# Tuning a helical minibinder against a thioester reductase domain protein

This site on a thioester reductase (TE) domain-containing protein from Bacillaceae poses a problem of mixed chemistry. Its helices display greasy side chains right beside long, flexible arginines and lysines, so a binder has to cover nonpolar surface while accommodating charges that are costly to take out of water.

Target sequence: MNIFLTGATGFLGGRLIQNLAREGHTLFVLARNIKKAEQLLLKTADLKGNIHIIQGDITVPDLGMNKEIQQDLANKIDVFYHMAALVKFDLDLKEELFQINFSGTKYALEAAEKMGVSHFYYVSTAYTLGKDEFAKEELHSLDRSFNNPYEESKCKAEHLCMDYKEFFNVTILRPAIIIGDSKTGEADSKFTLYGLMRSLEVFKRRFQRKGLGDRVFHLLCEEGSTQNLVPVDYVADVLSDVLQKDREDNIYHITNSKPPLSADVFQIMRDKADLDLFKLAPYDYEPNLNEEEQLLNNVVDVYKNYLNRNIVFDDSNTQELLQTLDKKPLQMDEEMIKRIIKGYHDSSSITK

Starting binder, 86 residues: LKEVEALEQQAKDRTNFSSYDDIFLFFESLEAQAIAILEARLEADGGPGNPQALKDYKNAKEAVDGFLFKQEFFKVEQYQEWVANQ

Computed backbone of the complex, before any changes:
């Protein structure tokens, strides 16, 4: 098949490209920087003939493609993967988040229609449910509170994708919290969990220079909450596997059916990522925080709504897909989590 | 204070760092300068023995510490992204 992709130069997208190219598909990859995209995606010589890199920008009409390229692709593309997004939780970035995540999706949908695609795959997030504690594989109402503008922008983009069902089939794929490779521990520093870990590392560095290295600092986190962690390789495999199912509109939660407890994940961070000066406390401990602990918890407050909940995701569509293909469901054990956290620490730690 | 606001603006404006240690040393220096300014203001307002001056000092210190920590984290993220793109 001829497949067009946005966001394919990212860590998840690069793995998806490898999966799709090995299955014999012809790939058209949108990139802002052709030279960098070539360096990232064309590592394997046997895949070079299947991958075509196109200069463009999702923030402008026609994806910033020149008219010759637009004409060459018109009615020539079978499938479109839209993965390009900005993943930031900062309230001050709302306008930029919507320009990229909502308007960028609008431009991708318009381009996909002109390309004559039969299927549009939108990579969203599991967290479009907002503040609910249970989510079905269904479109969520926009009449809800979201934890941040990122979640809101992605949910609005899902509704926009569904408005295109009269032109092509739409599939929405919702990863939970993406973490590193389950086998190698290789990580992207941009993953949400690693942003939290870097905040802790900066705090550690700051207080070590003040001679406070023997102290223990309380981090607010509900120990009974869960972290729905999904390895990047598992997510990429599901994204490629959906091409093998009968083509109909659907929504997939790419989530962990047995997510680890926050307490267990954090204990591994203490042990494997040199974060043993931090100790969890429930949110009702907040009045007992000292001055330094208040500073810590104010800085990481952007993660609060991911540290205080236990969300159950219905993933029946994903599990049916895997069962149909005779593939194993995700089974995340302690050794996998250790490998992934150690992989971040070994390659990306700032506390050396 | 206007002097502390100037330091906060310096934190916002600086974007050219050559290492993580360069970032950490820069913020260590800004932190030391901010503390010195606030201690001088506390002394000018009657020292630690004046309850209102001490309260104002503690509040201002907490505010600038929070701001500088967030800026330090932001510069670390920017530098990490720059390194990843090389």

All structures and outcomes here are computed predictions, not laboratory measurements. Each trial mutates the best design so far, called the template, and is compared with it. Residues cited with numbers up to 86 belong to the binder, and the rest to the target.

## Trial 1: F24D/G66T/F69V

For F24D/G66T/F69V, the predicted verdict is a greatly improved binder, and it becomes the template. On binder helix 2, F24 lies against target R205 and I350, whereas D24 forms a salt bridge with R209. On helix 3, V69 keeps the phenylalanine's contacts with F203, R206, L295 and V299 but loses V202, and position 66 only grazes L295 either way. Binder Q80 also trades its hydrogen bond to S189 for bonds to R198 and the S348 backbone. Better charge pairing and a reseated helix are plausible causes, but no mutation is isolated.

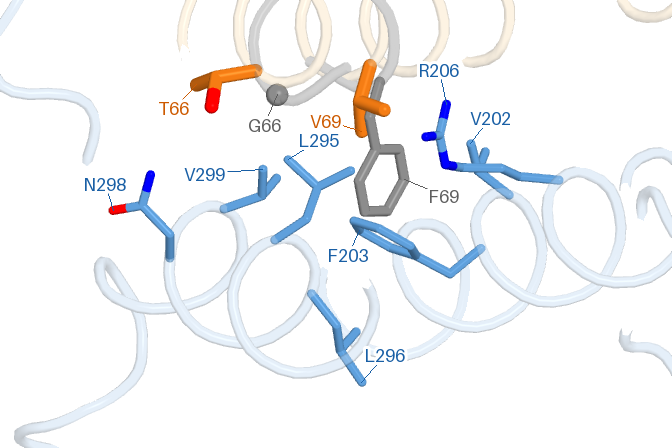
F69V and G66T, with old side chains gray, new ones orange, and target residues including F203, L295 and V299 blue. Here and below, any dashes link polar atoms that lie close in one sampled model; the description keeps to bonds found in a majority of the models.

## Trial 2: F73S

If the binder acquires F73S, the complex is expected to be far less stable, so the template stays. F73, on helix 3, rests against target R198 and S199. With serine there is no reliable placement to read contacts from, but a small polar side chain probably leaves this surface poorly filled.

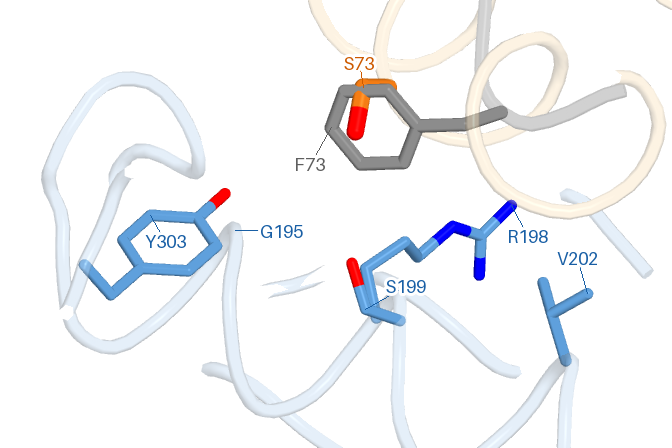
F73S beside target R198, S199 and V202.

## Trial 3: L25D

L25D is predicted to come out ahead of the template and is carried forward. Neither side chain at this helix 2 position holds a lasting contact with the target, so the contacts don't explain the gain. Longer-range attraction to the basic surface is one possibility.

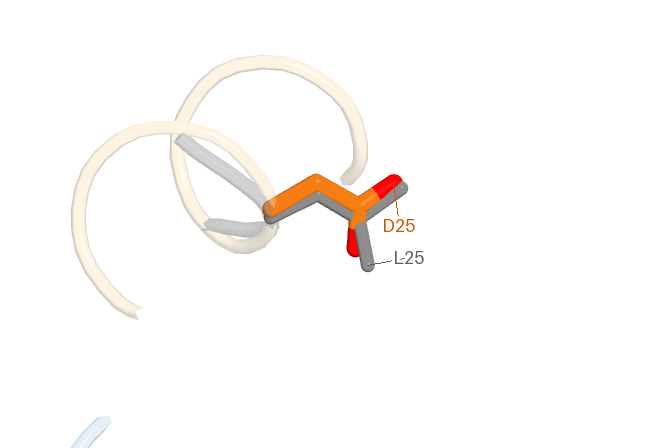
L25D, with no target residue near enough to draw.

## Trial 4: D65Q/F73I

In the model, D65Q/F73I increases binding, and both helix 3 mutations join the template. D65 pairs with target R206 but also sits near the like charge of E291. Neutral Q65 sheds both interactions and still touches L295. F73, which in this template meets S199, V202, F203 and V299, gives way to an isoleucine against R198, S199 and V202. Binder D25 and E28 gain salt bridges to R209, while E31 loses its own. Relieved repulsion and a better fit could both contribute.

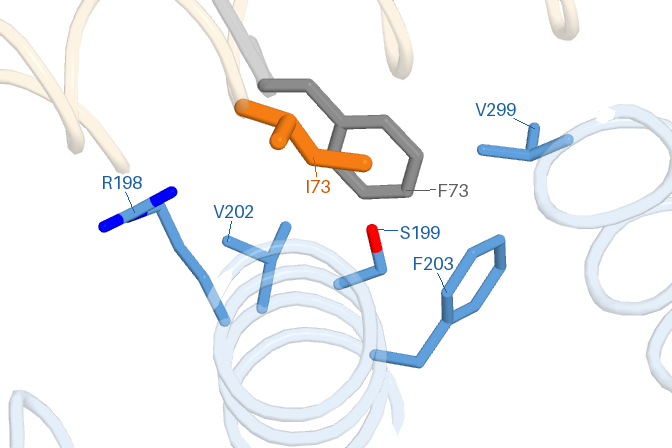
F73I among target R198, S199, V202, F203 and V299.

## Trial 5: D24F/I37L/E62L

With D24F/I37L/E62L, the binder is predicted to be about as tight as the template, which is kept. F24 exchanges salt bridges with target R205 and R209 for packing against those arginines, V202 and I350. On helix 3, L62 replaces a hydrogen bond to N298 with packing against L295 and N298. Position 37, on helix 2, has no persistent contact. New burial may roughly repay the lost polar interactions.

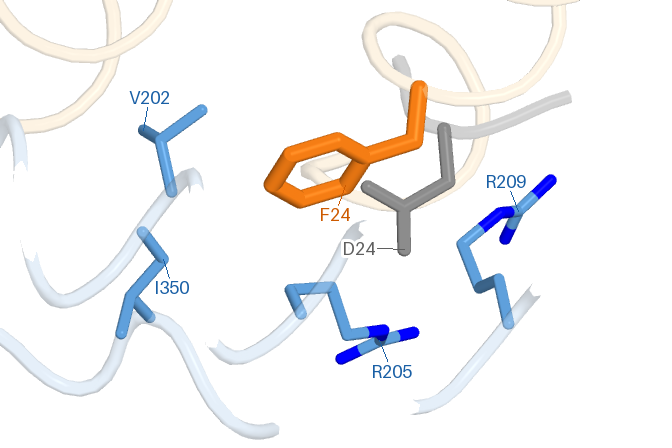
D24F beside target V202, R205, R209 and I350.

## Trial 6: E31K

The computed verdict on E31K is a severely impaired binder, and the mutation is dropped. E31, on helix 2, forms a salt bridge with target R206, while lysine puts a positive charge near R206 and K210. Turning attraction into repulsion is the likely reason this single change costs so much.

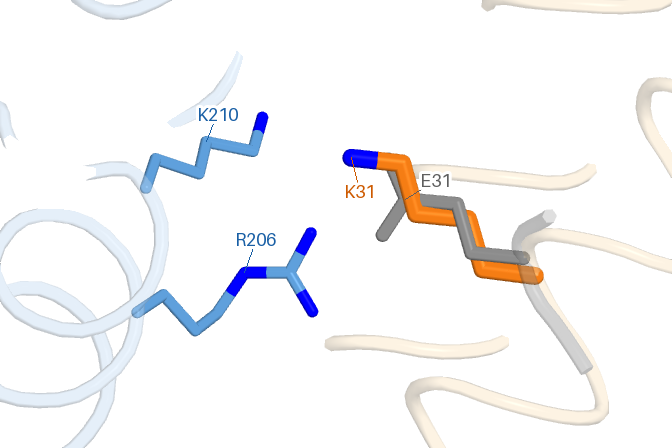
E31K beside target R206 and K210.

## Trial 7: E31R/E62L/E81I

With E31R/E62L/E81I, the modelled complex is less stable, so the template stands. R31 lies against target R206, bringing like charges together. L62 swaps the N298 hydrogen bond for contact with L295, and I81, on helix 3, gives up a salt bridge with K190 and merely brushes S189. Trial 6 makes the charge reversal a suspect, though the blame can't be divided here.

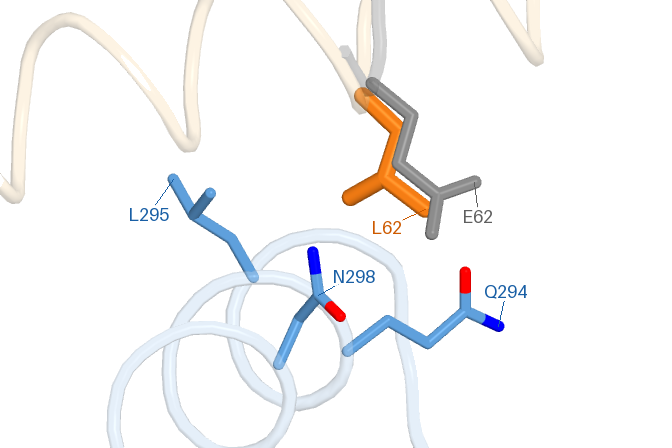
E62L beside target Q294, L295 and N298.

## Trial 8: E62D/E72Y/I73L

E62D/E72Y/I73L is predicted to fall behind the template and is set aside. All three lie on helix 3, and their contacts change little: D62 still hydrogen-bonds to target N298, Y72 still meets V202, and L73 keeps S199 and V202 but loses R198. Leucine's different branching may fit less well, but the contacts give no clear explanation.

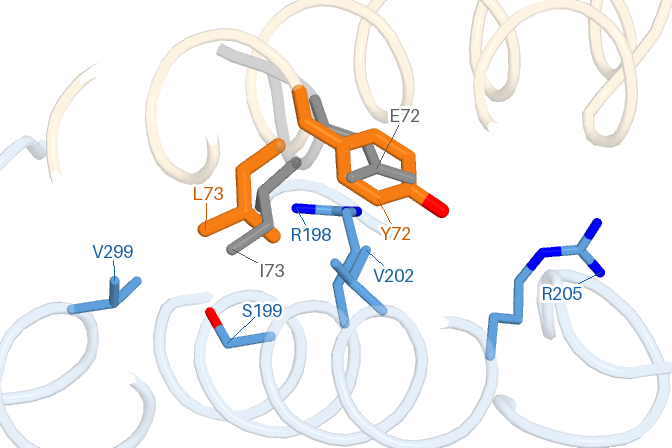
I73L and E72Y near target R198, S199 and V202.

## Trial 9: V69W/E77W/Q80W

According to the model, V69W/E77W/Q80W sharply decreases binding, and none of these helix 3 mutations is kept. W69 retains target F203 but trades V299 for R206 and L295. W77 adds S189 and K190 to its R198 contact. W80 loses the glutamine's hydrogen bonds to R198 and Y344, and binder I73 and V76 also lose touch with R198. The bulky rings probably disturb how the helix sits, despite making contacts of their own.

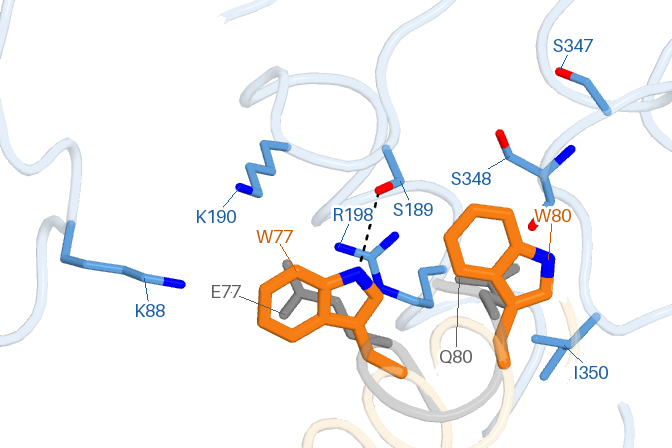
Q80W and E77W near target S189, K190, R198, S348 and I350.

## Trial 10: I35L

I35L gives a binder predicted to be about as tight as the template, and is not adopted. Neither isomer at this helix 2 position steadily engages the target, which fits the outcome.

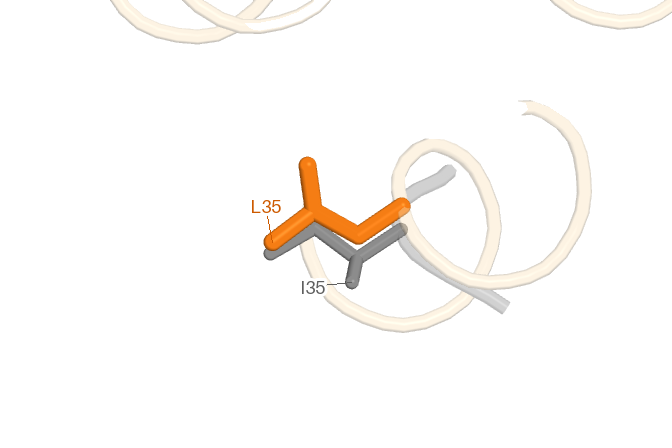
I35L, with no target residue within drawing distance.

## Trial 11: L1M/E72L

For L1M/E72L, the prediction is an essentially equivalent binder, and the template stays. Position 1, in the terminal loop, makes no lasting contact, and leucine at 72 touches target V202 just as glutamate does. That contact seems to need only the carbon part of the side chain.

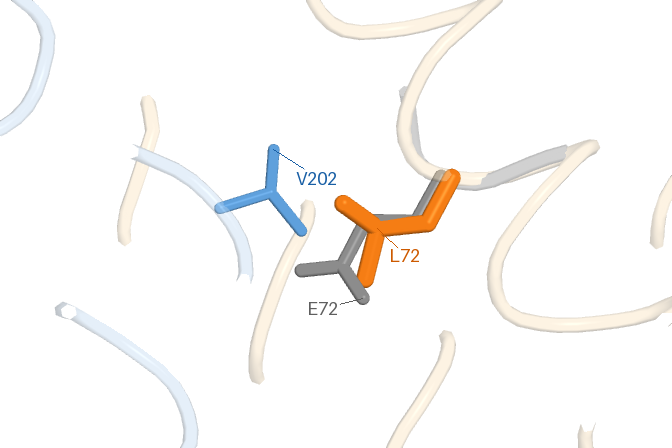
E72L beside target V202.

## Trial 12: D13E/D24F/A40E

If the binder takes on D13E/D24F/A40E, the complex is expected to be about as stable as before, so nothing is carried forward. Positions 13 (helix 1) and 40 (helix 2) have no steady target partner. F24 again replaces salt bridges with packing across target V202, R205, R209 and I350. Binder D21 picks up a bridge to R209, which may help compensate.

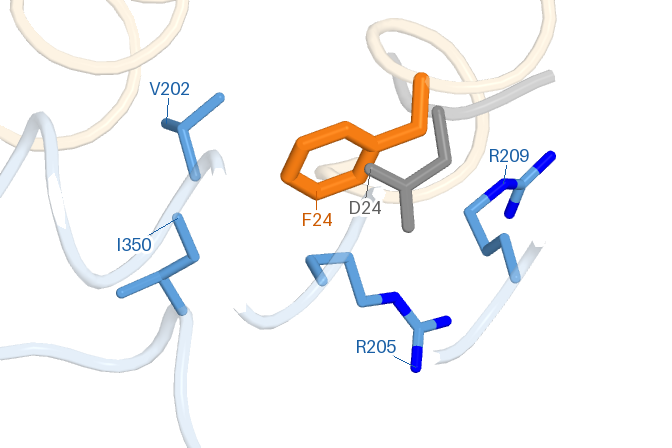
D24F with target V202, R205, R209 and I350.

## Trial 13: D25Q

D25Q is predicted to finish roughly level with the template, which keeps D25. Glutamine loses the salt bridge to target R209, but the template also offers that arginine D24 and E28, so the bridge may be redundant. Read alongside trial 3, this suggests that replacing leucine with something polar matters more than the charge.

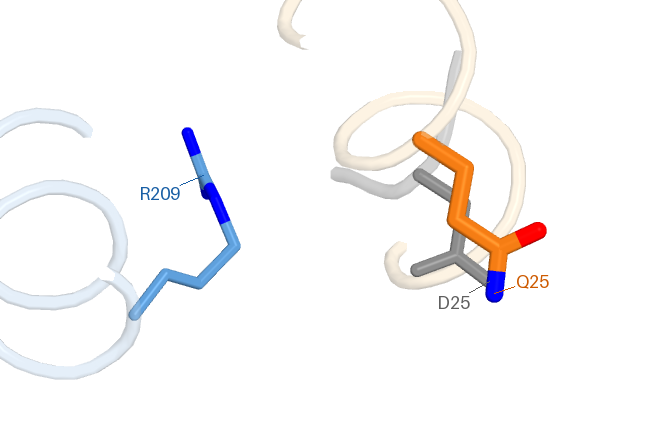
D25Q beside target R209.

## Trial 14: V69I

In the model, V69I leaves binding essentially unaffected, and valine stays. Isoleucine keeps target F203 and V299 and also reaches R206 and L295. Valine apparently covers enough of this nonpolar patch already.

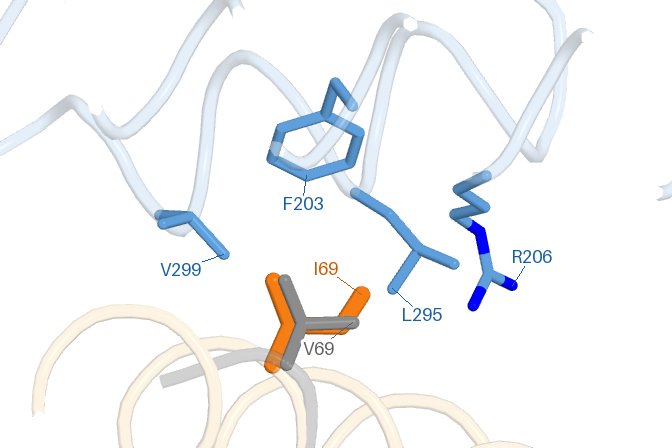
V69I among target F203, R206, L295 and V299.

## Trial 15: D24F/E62L/E72L

D24F/E62L/E72L is computed to bind about as tightly as the template and does not replace it. F24 trades its salt bridges for packing across target V202, R205, R206, R209 and I350. L62 leaves N298 for L295, and L72 stays against V202. Binder D21 gains a bridge to R209 and T66 a hydrogen bond to N298, so neighbors may be covering for the removed acids.

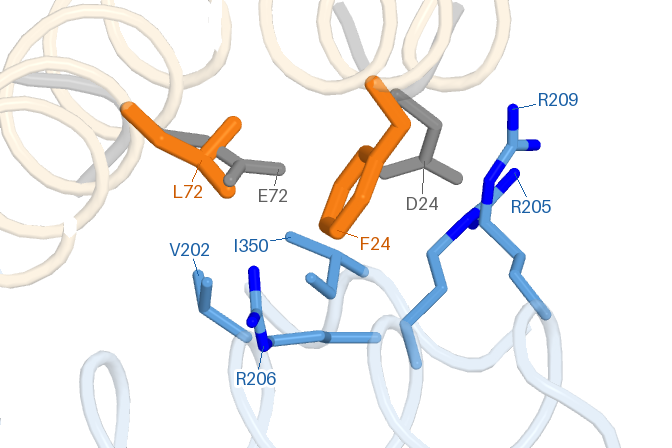
D24F and E72L near target V202, R205, R206, R209 and I350.

## The best design and what the target wants

The best design is the template from trial 4. It carries F24D/L25D/D65Q/G66T/F69V/F73I and is predicted to bind far better than the start, with a confidently modelled interface.

Final sequence: LKEVEALEQQAKDRTNFSSYDDIDDFFESLEAQAIAILEARLEADGGPGNPQALKDYKNAKEAVQTFLVKQEIFKVEQYQEWVANQ

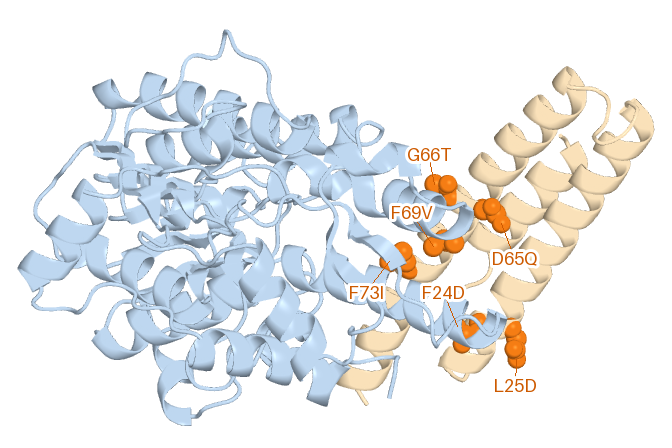
The final complex, with the target pale blue, the binder pale orange and side chains that differ from the start as orange spheres.

The predictions favor an acidic helix 2 facing target R205, R206 and R209. Binder E31, paired with R206, is where charge most clearly matters. D21, D24, D25 and E28 appear to share their work, so position 25 tolerates glutamine and, in the combinations tried, position 24 tolerates phenylalanine.

On helix 3, they favor compact, branched hydrophobic residues: valine or isoleucine at 69 against target F203 and V299, and isoleucine at 73 against R198, S199 and V202, with V76 alongside. Position 72 accepts glutamate or leucine. The best design flanks this core with polar residues: neutral Q65 against L295, Q80 hydrogen-bonded to R198, Y344 and the S348 backbone, and E81 paired with K190.

The predictions argue against a positive charge at 31, serine at 73, and tryptophans placed together at 69, 77 and 80.